The target is the cobalamin biosynthesis protein CbiX from Hahella.

Target sequence: MRSQHSTHQYDHTILLAHGSRDEQWAAPFFELEKALIEKYPSVSVAFMELTSPTIEDSVKMAKTKGARQIAILPLFFATGKHLKTDVPAMLEPLRLQYDVTIDLLPPVGEQNRFRQMMMELVGSLLSEHS

Starting binder sequence: SKEEIYTLKILILILEIFQKDVQFNRKSAIKDYEEEGTISKKELKKLLKELDEQERIIEFFKKLAKKELKKVS

All structures and binding effects described here are computed predictions, not experimental measurements.

The first round changes the binder's first helix: I to L at position 10, I to L at position 14 and K to R at position 20. I10 rests against the target's L32, A35 and L36, I14 against L32, and K20 against W25, P28 and F29. It seems from the prediction that this variant binds about as strongly as the starting design, which remains the parent sequence. R20 adds hydrogen bonds to the target's backbone at Q24 and W25, and L14 shifts toward V108 and F114, but L10 only grazes its neighbors. Gains and losses may cancel.

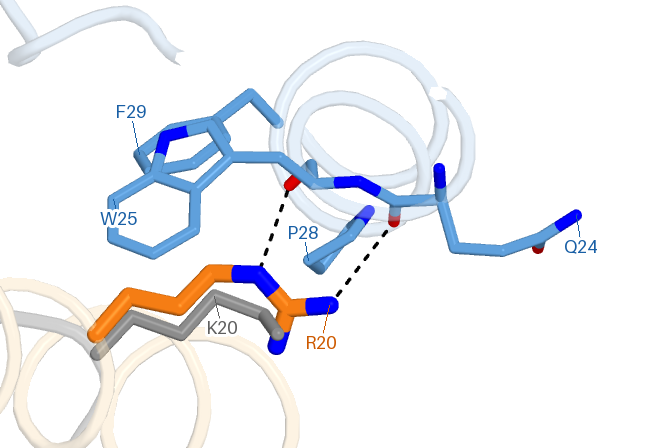
K to R at position 20 beside target Q24, W25, P28 and F29, with the old side chain gray, the new one orange and target residues blue. Dashes in these pictures mark polar contacts in a single prediction; the text counts only contacts that most of the models share.

The next round makes E to P at position 3, K to R at position 67 and E to N at position 68. The binder's E3 and K67 form salt bridges with the target's K39 and E128, while E68 touches L121, hydrogen-bonds to S124 and sits near the like-charged E128. After these changes, the predicted affinity is about the same, so the parent sequence stays. R67 keeps its bridge and N68 removes the repulsion, but P3 loses the bridge to K39.

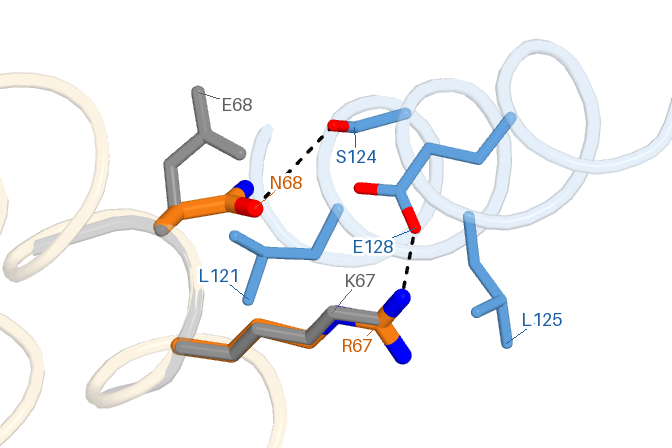
E to N at position 68 and K to R at position 67, with target L121, S124, L125 and E128.

Round three brings Y to W at position 6 and L to I at position 13. The binder's Y6 lies against target A35 and K39 and hydrogen-bonds to the A35 backbone; L13 meets E31 and L32. Under these changes, the interface is expected to become neither stronger nor weaker, and neither is kept. W6 preserves the hydrogen bond and reaches L36 and Y40, while I13 keeps the same partners. Both positions appear to tolerate a similar side chain.

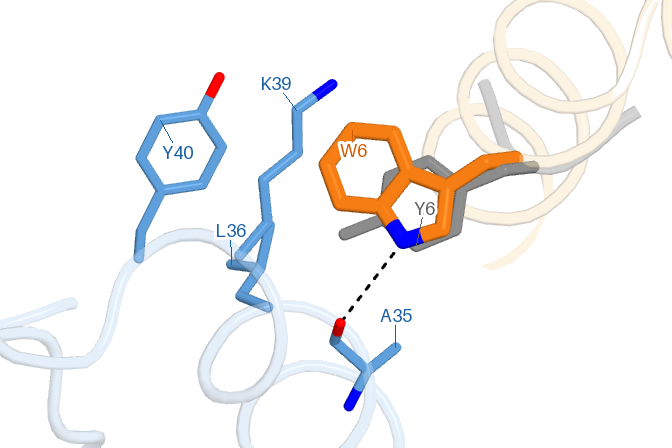
Y to W at position 6, with target A35, L36, K39 and Y40.

Round four changes L to E at position 11, where the binder's leucine sits against the target's F114, M117 and M118. This variant is predicted to bind less strongly than the parent sequence and is dropped. E11 retains only M117. The likely reason is that a charged group gives up water to lie on a nonpolar patch and finds no partner in return.

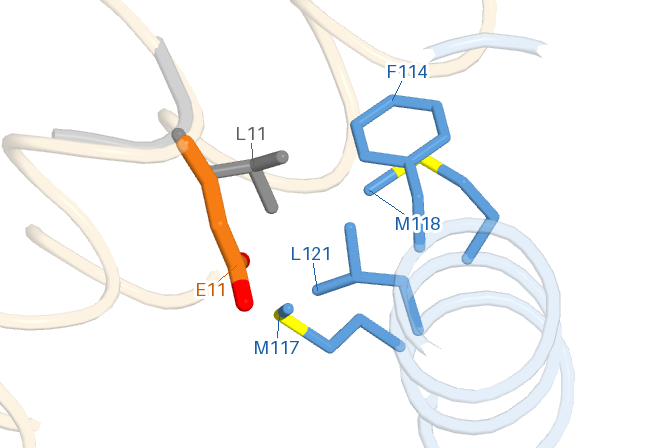
L to E at position 11, with target F114, M117, M118 and L121.

Round five pairs L to H at position 13 with F to I at position 61. The binder's L13 touches target E31 and L32, and F61, on the second helix, touches M118 and V122. After these changes, the modelled affinity is lower, so the parent sequence stands. H13 gains a hydrogen bond to the target's P28 backbone, but the binder's I17 loses contact with P28, and I61 no longer reaches V122. Lost packing may outweigh the new bond, though either change could be responsible.

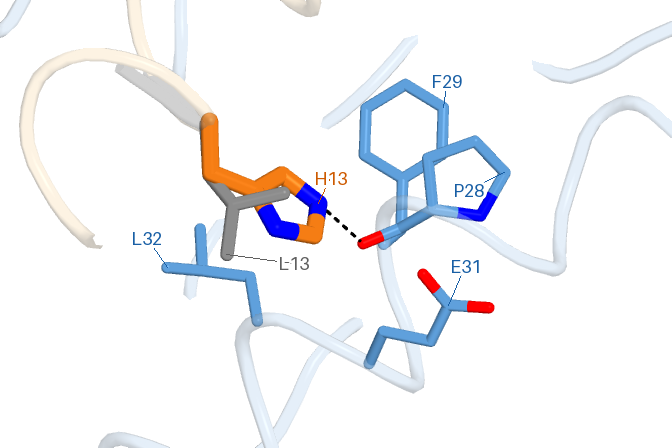
L to H at position 13, with target P28, F29, E31 and L32.

Round six makes F to L at position 18. The binder's phenylalanine is surrounded by target L75, F76, F77, V108, G109 and F114. Under this change, the interface is predicted to become stronger, and the variant becomes the parent sequence. L18 gives up L75 and G109, while the binder's I14 now reaches V108. The ring may be too bulky for this hydrophobic pocket, with leucine letting the helix settle more comfortably. More neighbors need not mean a better fit.

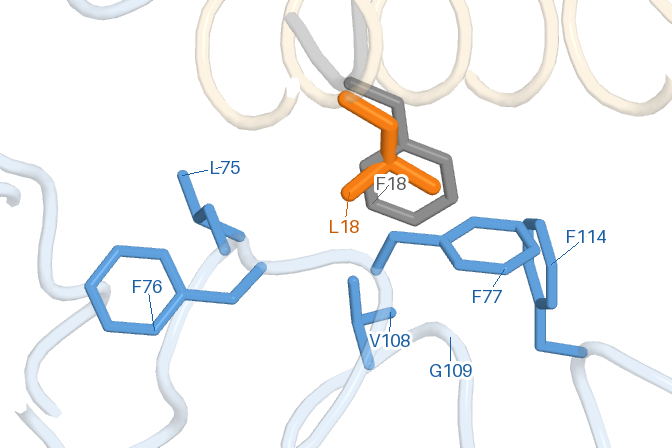
F to L at position 18, with target L75, F76, F77, V108, G109 and F114.

Round seven changes Q to Y at position 54, where the binder touches the target's F77. It seems that the modelled variant binds about as strongly as the parent sequence, and it is not adopted. Y54 extends to A78 as well, but the extra surface apparently adds little.

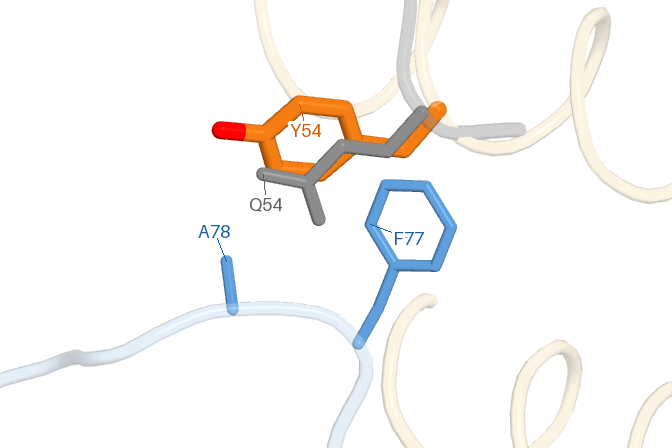
Q to Y at position 54, with target F77 and A78.

Round eight combines L to E at position 8, L to F at position 13 and E to G at position 68. The binder's L8 brushes target L121, L13 meets E31 and L32, and E68 contacts L121 and hydrogen-bonds to S124. After these changes, the predicted affinity is much lower, and all are discarded. E8 and F13 keep their partners, but G68 only skims L125. The binder's L11 also loses F114, and I14 loses V108. Glycine may loosen the second helix and the larger F13 may shift the first, but their effects cannot be separated.

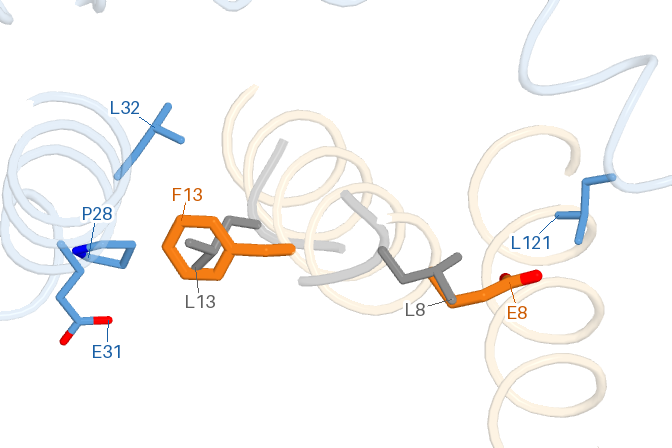
L to F at position 13 and L to E at position 8, with target P28, E31, L32 and L121.

Round nine makes Q to E at position 23, F to Y at position 24 and F to H at position 61. The binder's Q23 has no lasting target contact, F24 lies against H18, and F61 now touches M118, L121 and V122. Under these changes, the interface is expected to become stronger, and all three enter the parent sequence. Y24 stays against target H18 and adds a hydrogen bond to E49. E23 remains out of contact, H61 loses V122, and the binder's E68 lets go of L121 and S124. The tyrosine hydroxyl is a plausible source of the gain, although it is not tested alone.

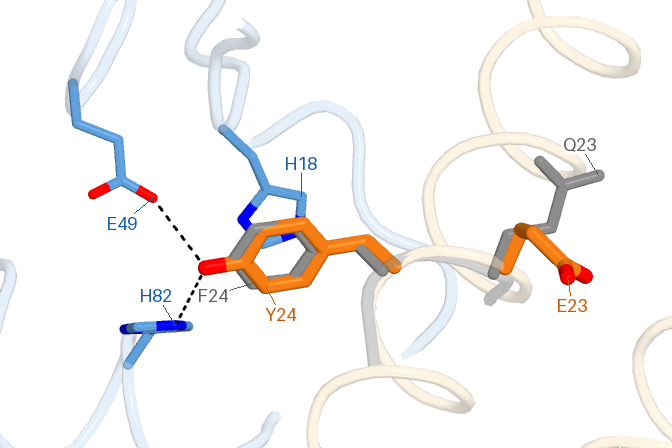
F to Y at position 24 and Q to E at position 23, with target H18, E49 and H82.

Round ten makes L to F at position 15 and I to V at position 17. The binder's L15 touches target F114, and I17 sits among P28, F29, L32 and L75. The variant is predicted to bind more strongly than the parent sequence and replaces it. F15 spreads across F114, M118 and L121, while the smaller V17 keeps all the partners of isoleucine. Together they may fit the hydrophobic surface better, even though the binder's L11 loses M118 and its E16 comes near the like-charged target E31.

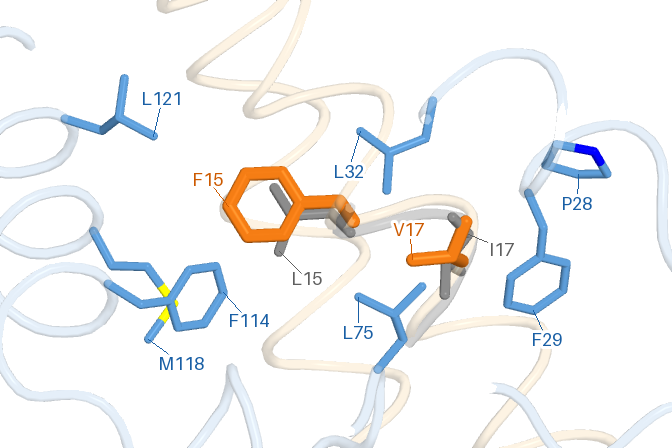
I to V at position 17 and L to F at position 15, with target P28, F29, L32, L75, F114, M118 and L121.

Round eleven makes L to F at position 18 and A to L at position 65. The binder's L18 contacts target F76, F77, V108 and F114, and A65 contacts L121. After these changes, the computed affinity is lower, so the parent sequence stays. L65 finds no new partner. F18 regains L75 and G109, but the binder's I14 loses V108, and L11 loses F114 and L121. This fits the idea that a ring at 18 displaces its neighbors, though L65 may contribute.

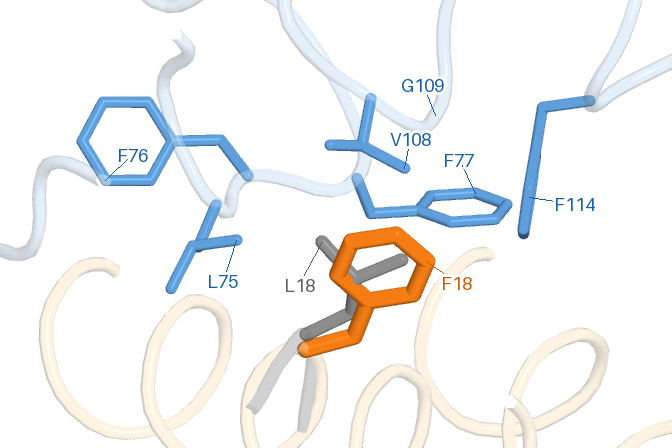
L to F at position 18, with target L75, F76, F77, V108, G109 and F114.

Round twelve combines V to I at position 17, L to F at position 18 and H to Y at position 61. The binder's V17 and L18 adjoin the target's L75 to F77 loop, and H61 touches M118. Under these changes, the interface is predicted to become much weaker, and none is kept. I17 has the same partners, F18 again adds L75 and G109, and Y61 reaches V122. Yet the binder's L11 and F15 both lose L121, and I14 loses V108. Enlarging these side chains together probably crowds the interface.

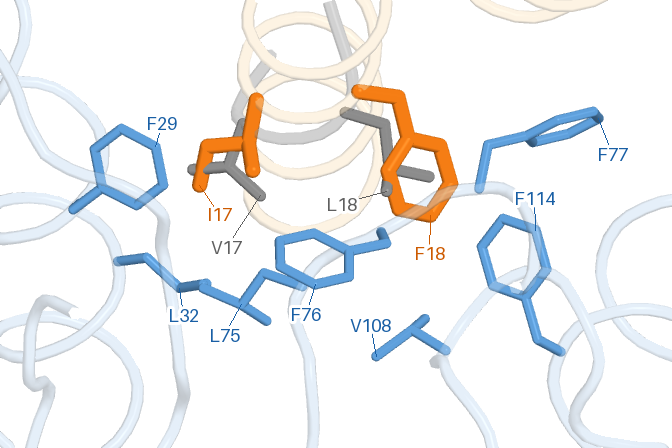
L to F at position 18 and V to I at position 17, with target F29, L32, L75, F76, F77, V108 and F114.

Round thirteen makes I to V at position 10, Q to H at position 54 and K to I at position 67. The binder's I10 touches target L32, A35 and L36, Q54 touches F77, and K67 pairs with E128. It seems that this variant binds about as strongly in the model, leaving the parent sequence unchanged. V10 holds only L36, H54 stays on F77, and I67 loses the salt bridge. The contacts do not explain why these losses cost so little.

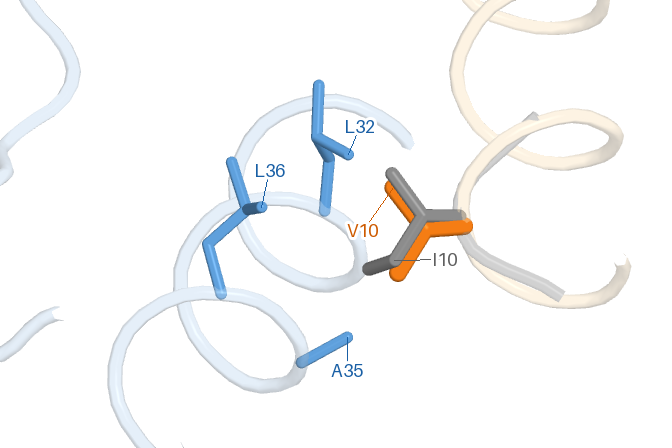
I to V at position 10, with target L32, A35 and L36.

Round fourteen changes only K to R at position 20, where the binder's lysine lies along target W25, P28 and F29. After this change, the predicted affinity is about the same, and lysine stays. R20 keeps those contacts and hydrogen-bonds to the W25 backbone, a bond that may do little more than replace one to water.

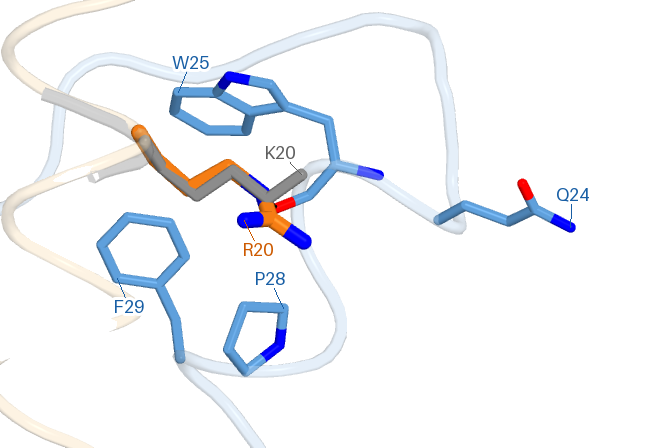
K to R at position 20, with target Q24, W25, P28 and F29.

Round fifteen pairs D to Y at position 21 with I to V at position 58. The binder's D21 touches target F76 and hydrogen-bonds to H18 and the F77 backbone; I58 rests on F77. Under these changes, the modelled interface becomes neither stronger nor weaker, and the parent sequence is retained. V58 still meets F77. Y21 trades the old hydrogen bonds for one to the A78 backbone and lies against F76 and F77, apparently an even exchange.

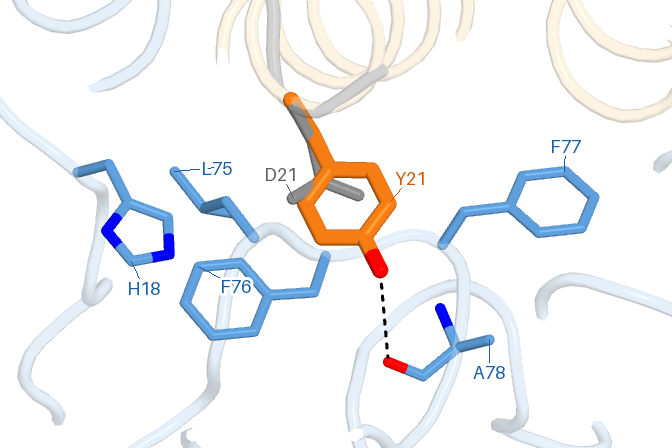
D to Y at position 21, with target H18, L75, F76, F77 and A78.

Round sixteen changes D to S at position 32, where the binder makes only glancing contact with the target's K81. The variant is predicted to bind about as strongly as the parent sequence and is not adopted. S32 has no persistent target contact, suggesting that this position contributes little.

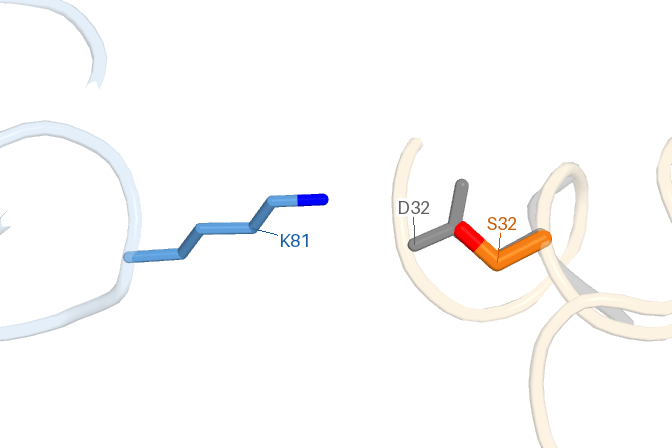
D to S at position 32, with target K81.

The best design overall comes from round ten and carries F15, V17, L18, E23, Y24 and H61. It is predicted to bind much more strongly than the starting design, with a confidently modelled interface.

Final binder sequence: SKEEIYTLKILILIFEVLQKDVEYNRKSAIKDYEEEGTISKKELKKLLKELDEQERIIEFHKKLAKKELKKVS

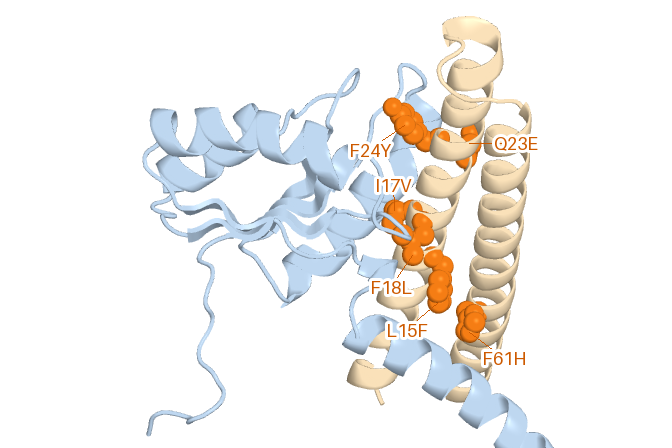
The whole final complex, with the target pale blue, the binder pale orange and side chains that differ from the start as orange spheres.

For this target, the predictions favor a well-fitted hydrophobic face on the binder's first helix, carried by positions 10, 11, 14, 15, 17 and 18. The clearest preferences are leucine over glutamate at 11, against target F114 and M117, and leucine over phenylalanine at 18, between F76, F77, V108 and F114. Phenylalanine at 15 with valine at 17 is favored as a pair, as is the group of E23, H61 and Y24, whose hydroxyl reaches target E49. The second helix adds cover over target F77 and M118 to L125, while binder positions 6, 20, 21, 54 and 67 tolerate the alternatives tried. The predictions argue against charge on the nonpolar patch, against extra bulk at 17, 18 and 61 together, and, less certainly, against a ring at 13 or glycine at 68.